Side-chain replacements in a nanobody directed at RaiA

The target is the ribosome-associated translation inhibitor RaiA from Bacteroidota: MEIKIHSVHFHADQKLIDFINDKLSRIEQIFDKIHEAEVFLKLDANSHEVRDKIAEIKLNLPGKILFCEERSKVFEESVDEAVSHMLRQVKKYKEKIQGE

The starting nanobody is: QVQLVESGGGLVQPGGSLRLSCAASGFIFSYRIMNWVRQPPGKGLEWVSAIRSEGSIIYYADSVEGRFTIIRDNDKKMVYLQMTSLKTEDTAVYYCARVTSVLVGEYDPSDGPEGQGTQVTVSS

Folding the sequences together gives this model.
């Protein structure tokens, strides 16, 4: 699985990048036919909300695209929540294609 | 309290055009992926289109690609579906929906539409 991590208008530190790579590896462990994972990290500059750290995850599955967005007060939480949603959806997709 | 109000439906001849609107309130609109979904007569919900929270066009169903355009306005908390070259197969109740994830080409019924929808009828 090819992994691309984008930080939009800021620099993500290496600790955050390592955290993201570790979380994405969990998805590949349950389904190893994923072509690419793209992660977009964004700050909502126009929000007065504490939950202004956005994580967007796009997975290129065989013949399908799965996309998820989450936000929280820290990027690690947004990524963790997005990966949790992705794990559930990838499991459903895997079961669907393996059942026919 | 979350509200999604669809409007702009009507009766139109094949080849015609319509623009659907969805007015959102009761949640932070700019935080959400927004979908258009439709329910043809006697059938289940079909996914039509999805748009990212930042307003970029994400994807369209194959059956509508090139004919429909999804647009969002985060300042006005609106989602639109511009429909052109309408076919009888496009007859359905159209709903907007907010979601956390999109499997392109599929709609999860557990995400359920929250509004009453707007009827589009394409008939000669």
């Amino acid at each position: 699985m090819e992994i691309k991590i984008h930080s939009v208008h800021f620099h993500a530190d290496q600790k955050l990048i390592d955290f993201i790579n570790d979380k994405l590896s969990r998805i590949e462990q349950i389904f190893d036919k994923i072509h690419e994972a793209e992660v977009f990290l964004k700050l909502d500059a126009n929000s007065h909300e504490v939950r202004d750290k956005i994580a967007e995850i796009k997975l290129n599955l065989p013949g399908k695209i799965l996309f998820c967005e989450e936000r929280s007060k820290v990027f690690e939480e947004s990524v963790d929540e997005a990966v949790s949603h992705m794990l559930r959806q990838v499991k459903k997709y895997k079961e669907k294609i393996q059942g026919e | 309290q979350v509200q999604l109000v669809e409007s702009g439906g009507g009766l139109v001849q094949p080849g015609g055009s319509l623009r659907l609107s969805c007015a959102a309130s009761g949640f932070i609109f700019s935080y959400r992926i927004m979908n258009w979904v439709r329910q043809p007569p006697g059938k289940g919900l079909e996914w039509v289109s999805a748009i990212r929270s930042e307003g970029s066009i994400i994807y369209y169903a194959d059956s509508v690609e090139g004919r429909f355009t999804i647009i969002r306005d985060n300042d006005k908390k609106m989602v639109y579906l511009q429909m052109t070259s309408l076919k009888t197969e496009d007859t359905a109740v159209y709903y907007c929906a907010r979601v956390t994830s999109v499997l392109v080409g599929e709609y999860d019924p557990s995400d359920g539409p929250e509004g009453q929808g707007t009827q589009v009828t394409v008939s000669s």

The site spans RaiA strand residues K64 to R71, nearby K42 and E56, and a helix bearing H85, Q89, K92 and K96. Binder T100, V102 and V104 initially pair with the strand through backbone hydrogen bonds, while binder E106 and D108 form salt bridges with target lysines. Numbering runs sequentially along each chain and follows no antibody scheme. All structures and changes in binding are computed, not measured. Each candidate is made from, and compared with, the best design so far, called the template.

1. With Y31->I and T100->S, the nanobody is predicted to bind worse. In the template, Y31 rests against RaiA E49 and R71, while T100 bonds to the backbone of RaiA E69 and touches E70 and H85. Smaller side chains may sacrifice packing, but the candidate has no reliable model to confirm this.

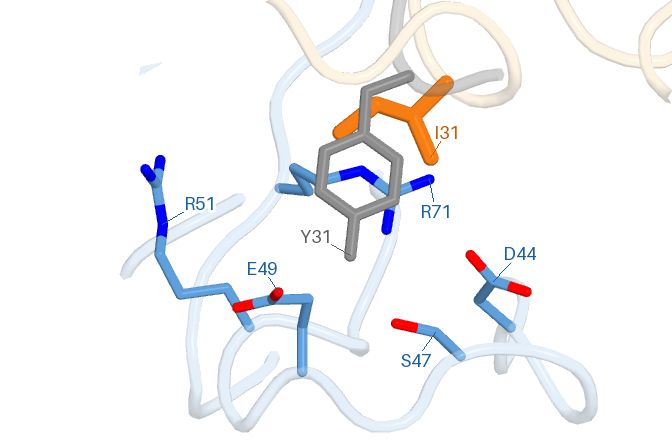
Y31->I is overlaid on the template pose near RaiA E49 and R71, with the old side chain gray, the new orange and target residues blue. In every panel, a dashed line is a polar contact in that particular model; only those that persist from model to model count as bonds in the text.

2. I57->F leaves predicted binding about the same. The ring reaches RaiA F40 from a position that had no stable contact, while binder Y31 loses RaiA E49. The template is unchanged.

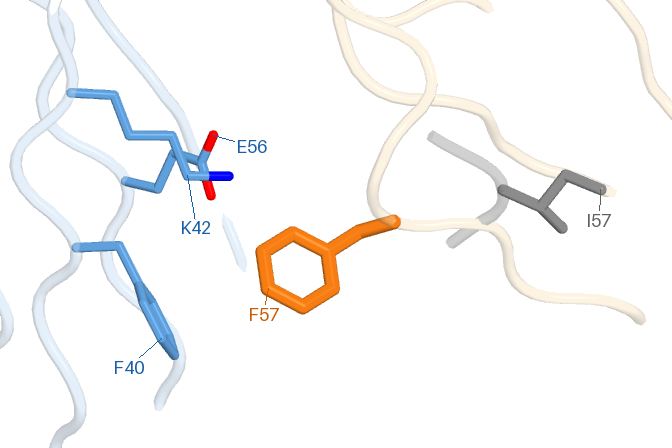
I57->F appears near RaiA F40, K42 and E56, with the template overlaid on the new pose.

3. The candidate carrying S53->Y and V104->Q is predicted to bind worse. Template S53 hydrogen-bonds to RaiA E69, and V104 pairs with and lies against RaiA I65. Bulk at the first position or polarity at the second could be responsible, but the new arrangement is uncertain.

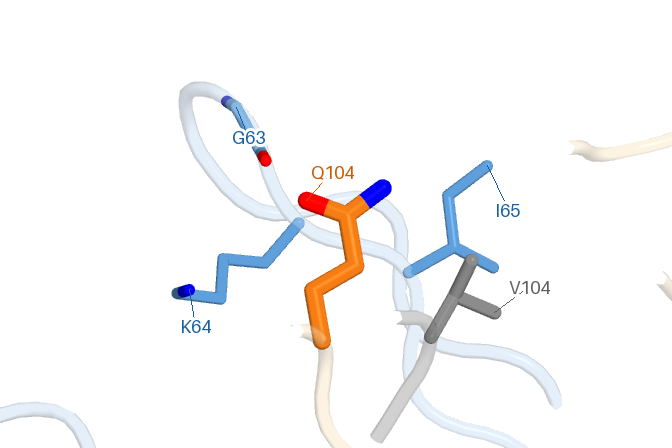
V104->Q is shown beside RaiA G63, K64 and I65.

4. Combining E54->D and S101->V gives a candidate predicted to bind far better, which becomes the template. Where serine touched only RaiA C68, valine also reaches H85 and Q89, plausibly filling the space between strand and helix. The gain comes despite binder position 54 losing its salt bridge to RaiA K42, along with its proximity to the like-charged E56. Binder T100 also releases RaiA E69 and E70.

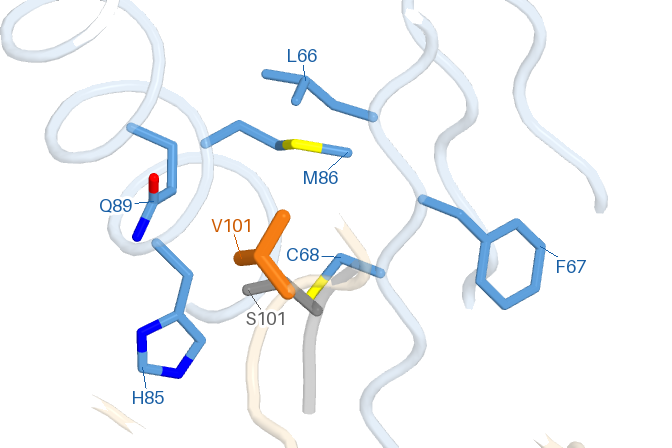
S101->V is shown among RaiA C68, H85 and Q89.

5. E106->R is predicted to make binding far worse. Glutamate forms salt bridges with RaiA K64 and K96, whereas arginine only grazes K64. The reversal probably turns attraction to these lysines into repulsion.

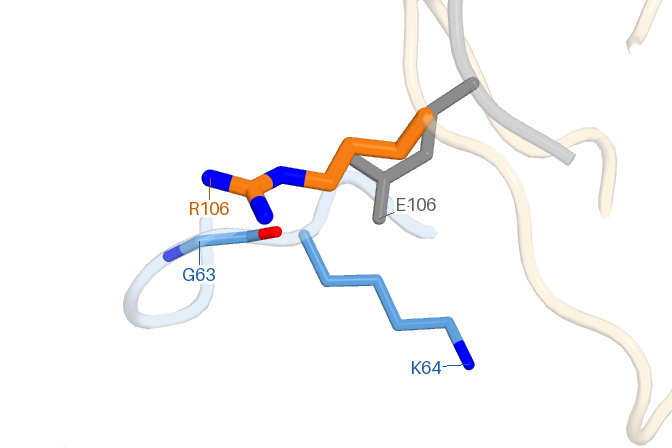
E106->R appears near RaiA G63 and K64, with the template overlaid on the new pose.

6. With V101->N and V102->F, predicted binding is far worse. Template V101 fits against RaiA C68, H85 and Q89, and V102 meets RaiA F67 through both backbone pairing and packing. The candidate cannot be placed reliably, and the effects of the polar amide and the large ring remain unseparated.

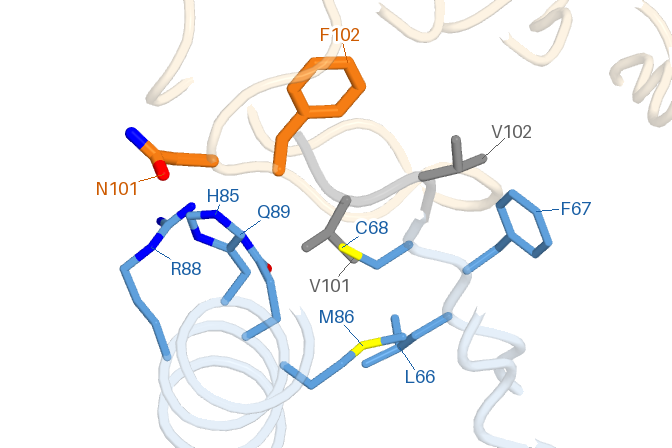
V101->N and V102->F are overlaid on the template pose near RaiA F67, C68, H85 and Q89.

7. The V101->S candidate is predicted to bind far worse. Serine keeps RaiA C68 and hydrogen-bonds to H85, but gives up the packing against H85 and Q89. A salt bridge from binder D54 to RaiA K42 does not compensate. This reversal isolates valine's contribution to candidate 4 and suggests that nonpolar bulk matters more here than a hydrogen bond.

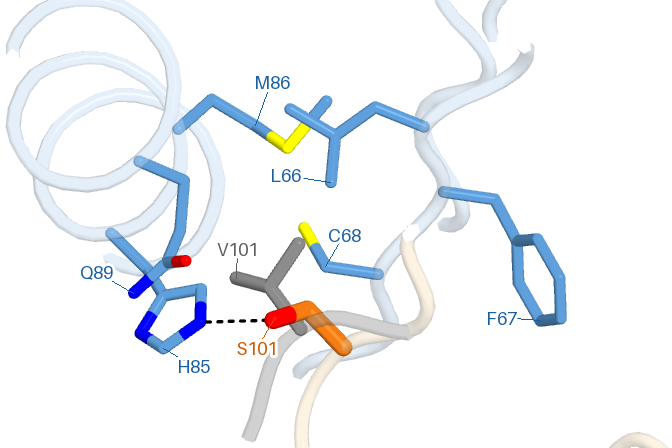
V101->S is shown among RaiA C68, H85 and Q89.

8. R52->F with S110->D yields a nanobody predicted to bind better, and both replacements carry forward. Arginine formed a salt bridge with RaiA E56 but lay near the positive K42; phenylalanine keeps the contact with RaiA F67 and adds E69. Aspartate turns a glancing contact with RaiA K92 into a salt bridge. Either change could supply the gain.

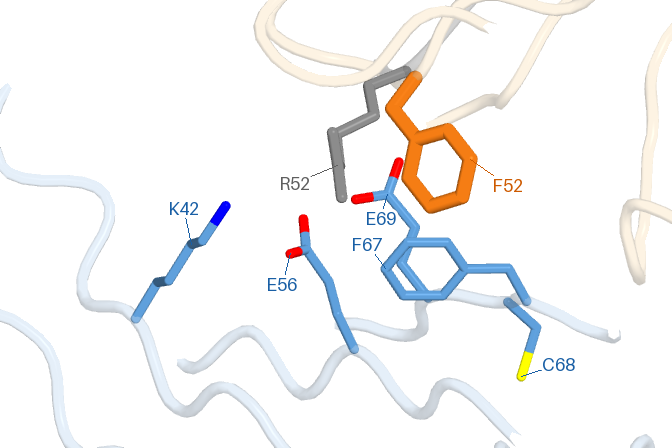
R52->F is shown with RaiA K42, E56, F67 and E69.

9. After I33->T and V104->L, the nanobody is predicted to bind far worse. Template I33 covers RaiA C68 and E69, and V104 lies along RaiA I65. No dependable pose emerges, though added polarity at 33 or the loss of a strand-favoring, beta-branched residue at 104 might explain the decline.

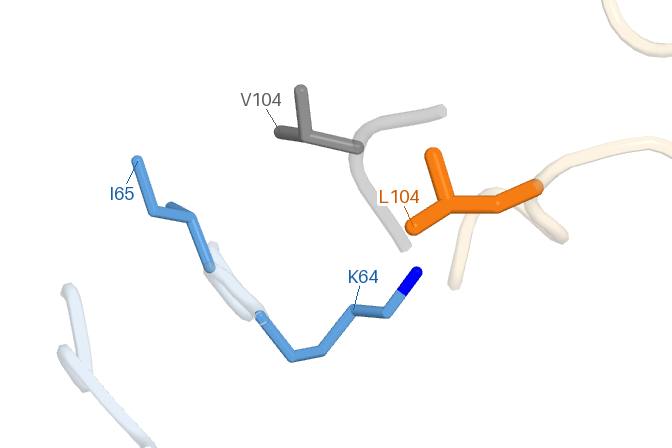
V104->L is overlaid on the template pose beside RaiA K64 and I65.

10. D54->Q and D108->W make no appreciable difference to predicted binding. Glutamine gains contact with RaiA I54. Tryptophan keeps a hydrogen bond to RaiA Q89 and exchanges the K92 salt bridge for packing against K92, Y93 and K96. The added surface may offset the lost charge pair, and neither replacement is kept.

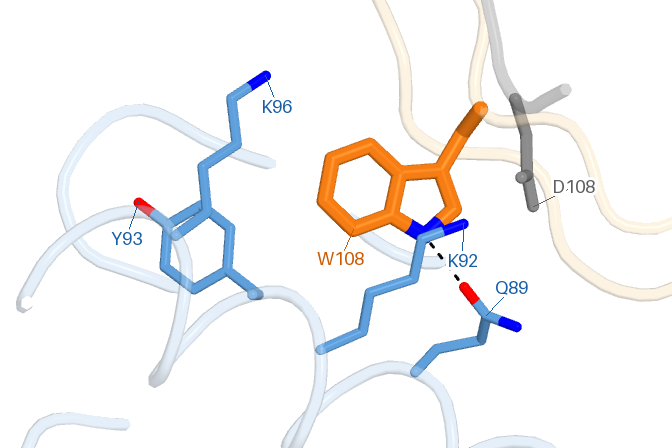
D108->W is shown against RaiA Q89, K92, Y93 and K96.

11. The F52->S candidate is predicted to bind better and becomes the template. Serine still touches RaiA F67 but no longer E69. Meanwhile binder I33 regains RaiA F67, and binder S56 hydrogen-bonds to RaiA K42. Removing the ring may let these neighbors settle closer to the target.

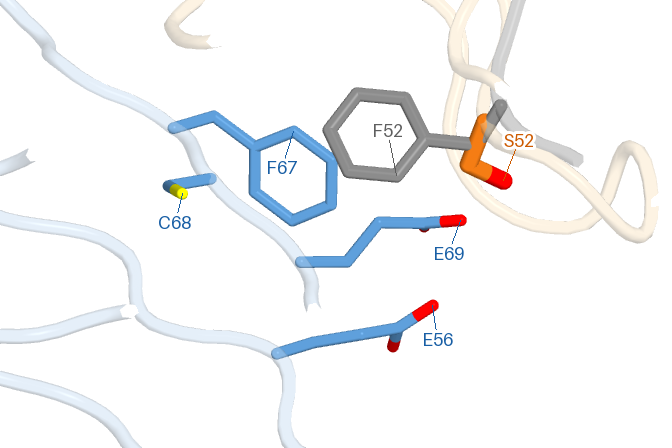
F52->S is shown near RaiA E56, F67 and E69.

12. Predicted binding is worse with S53->L and V102->L. Binder L53 keeps the backbone hydrogen bond to RaiA E69 but trades the side-chain bond for packing against E69 and R71. Binder L102 meets RaiA F67 much as valine does. The lost hydroxyl is the more visible cost, although it is not tested alone.

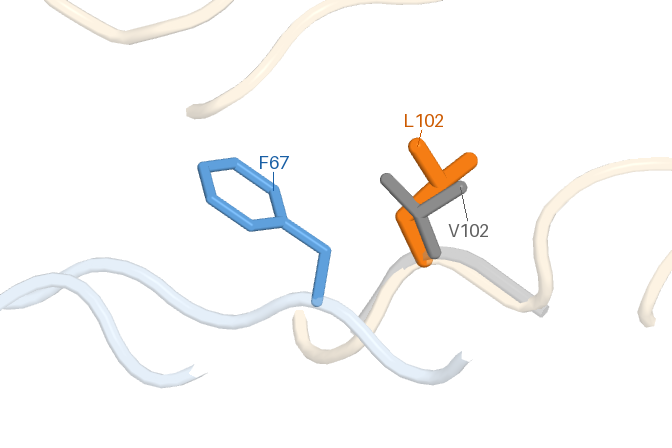
V102->L is shown beside RaiA F67.

13. The candidate with D54->P and Y59->A is predicted to bind far worse. Proline exchanges the template's salt bridge to RaiA K42 for contact with RaiA I54. Tyrosine covered RaiA I65 and F67, whereas alanine scarcely reaches F67, probably leaving this hydrophobic patch more exposed.

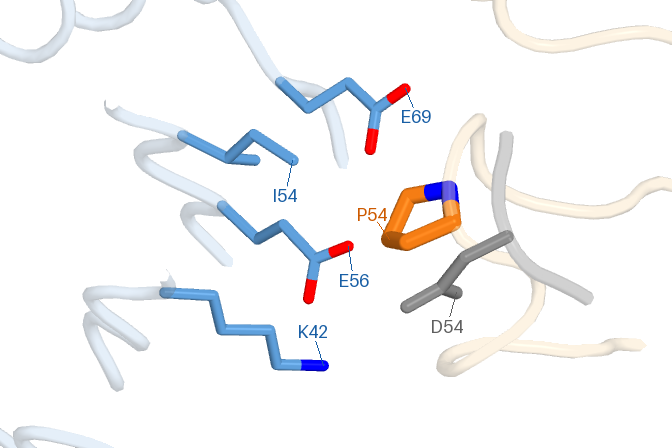
D54->P is shown among RaiA K42, I54, E56 and E69.

14. S30->D is predicted to leave binding essentially unchanged and is not adopted. Both residues only brush RaiA R71, and the added charge forms no salt bridge.

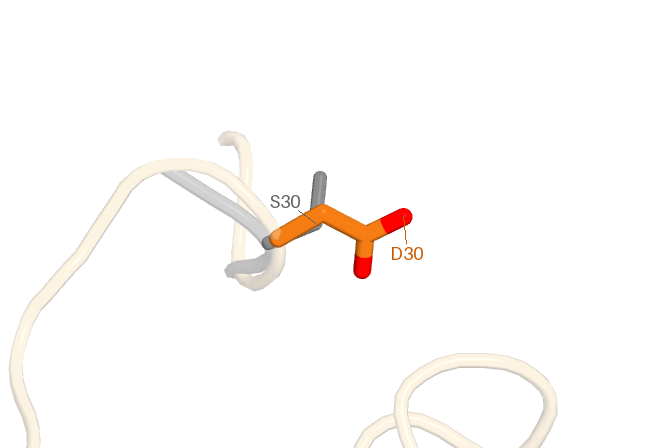
S30->D is shown with no target residue close enough to draw.

15. With S52->F and V104->D, the nanobody is predicted to bind far worse. Template S52 touches RaiA F67, while V104 hydrogen-bonds through its backbone to RaiA K64 and I65 and rests on I65. The candidate has no trustworthy pose. Phenylalanine reverses the favorable step of candidate 11, and a charge beside RaiA I65 may add to the cost.

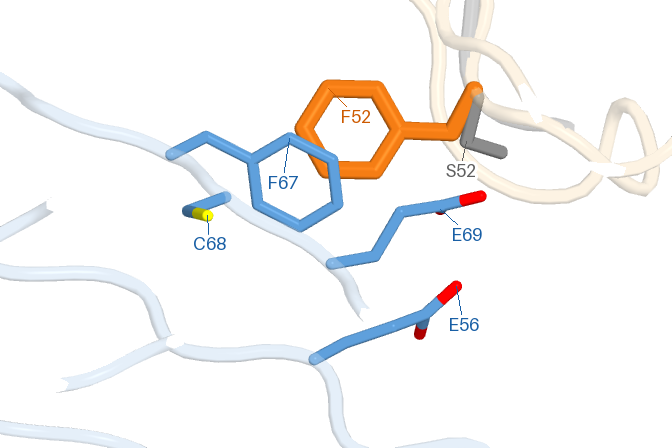
S52->F is overlaid on the template pose near RaiA E56, F67 and E69.

16. D54->P with G105->N is predicted to bind about as well as the template, which stays. Proline loses the salt bridge to RaiA K42, asparagine skims RaiA K64 as glycine did, and binder S30 and S53 gain hydrogen bonds to RaiA R71. Tolerance of proline here points to Y59->A as the likelier liability in candidate 13, without proving it.

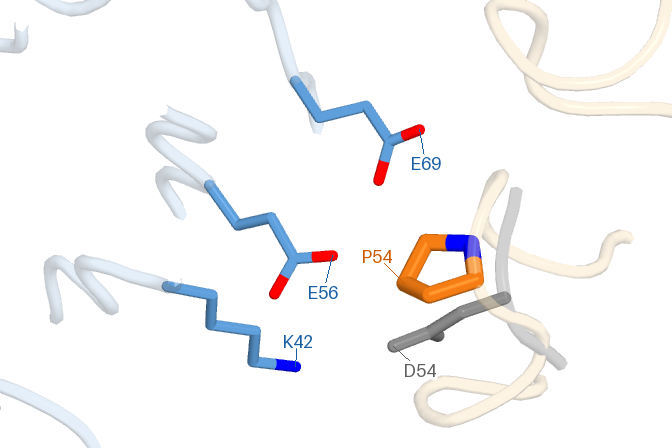
D54->P is shown near RaiA K42, E56 and E69.

17. S30->A and V102->N together make predicted binding far worse. Binder position 30 remains marginal to RaiA R71. Asparagine preserves the backbone bond to RaiA F67 but loses valine's packing against it, suggesting that backbone pairing alone is insufficient here.

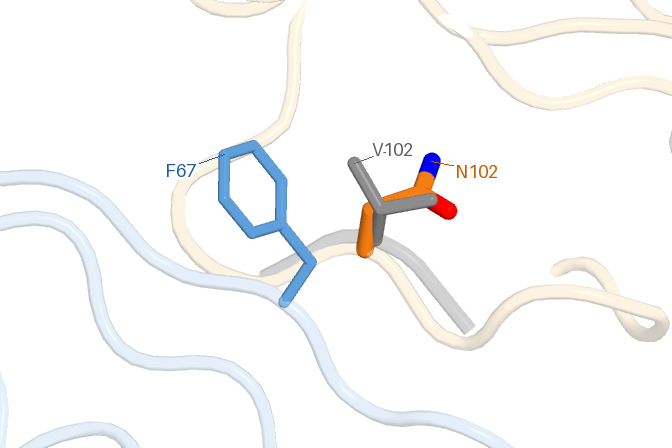
V102->N is shown beside RaiA F67.

The best design is candidate 11, which carries R52->S, E54->D, S101->V and S110->D and is predicted, with a confidently modelled interface, to bind far better than the start: QVQLVESGGGLVQPGGSLRLSCAASGFIFSYRIMNWVRQPPGKGLEWVSAISSDGSIIYYADSVEGRFTIIRDNDKKMVYLQMTSLKTEDTAVYYCARVTVVLVGEYDPDDGPEGQGTQVTVSS

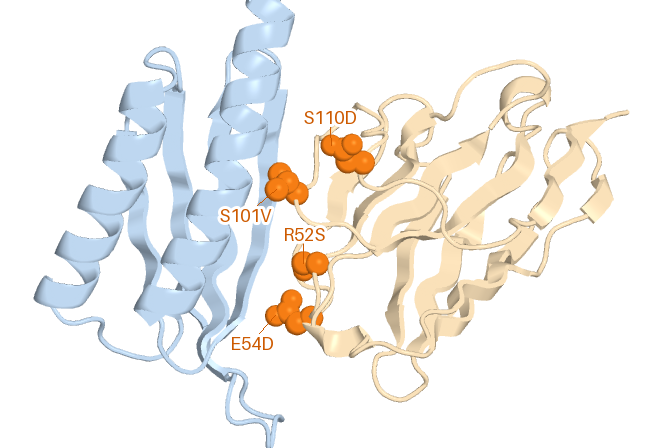
The final complex shows RaiA in pale blue and the nanobody in pale orange, with side chains that differ from the start as orange spheres.

The predictions favor a binder that pairs its backbone with RaiA I65 and F67 and surrounds that pairing with compact nonpolar side chains. The clearest preferences are for valine at binder position 101, between the target's strand and helix, glutamate over arginine at 106, facing RaiA K64 and K96, and a small serine over phenylalanine at 52.

Paired replacements give less direct support for binder V102 and V104 along the strand, I33 and Y59 over its hydrophobic surface, and a hydroxyl at 53 for RaiA E69. Acidic binder residues at 108 and 110 complement RaiA K92, although tryptophan appears tolerated at 108, and binder positions 30, 54 and 57 seem permissive. The predictions disfavor positive charge at 106, polar side chains at 101, 102 or 104, and, more tentatively, larger residues in place of the valines that pair with the strand.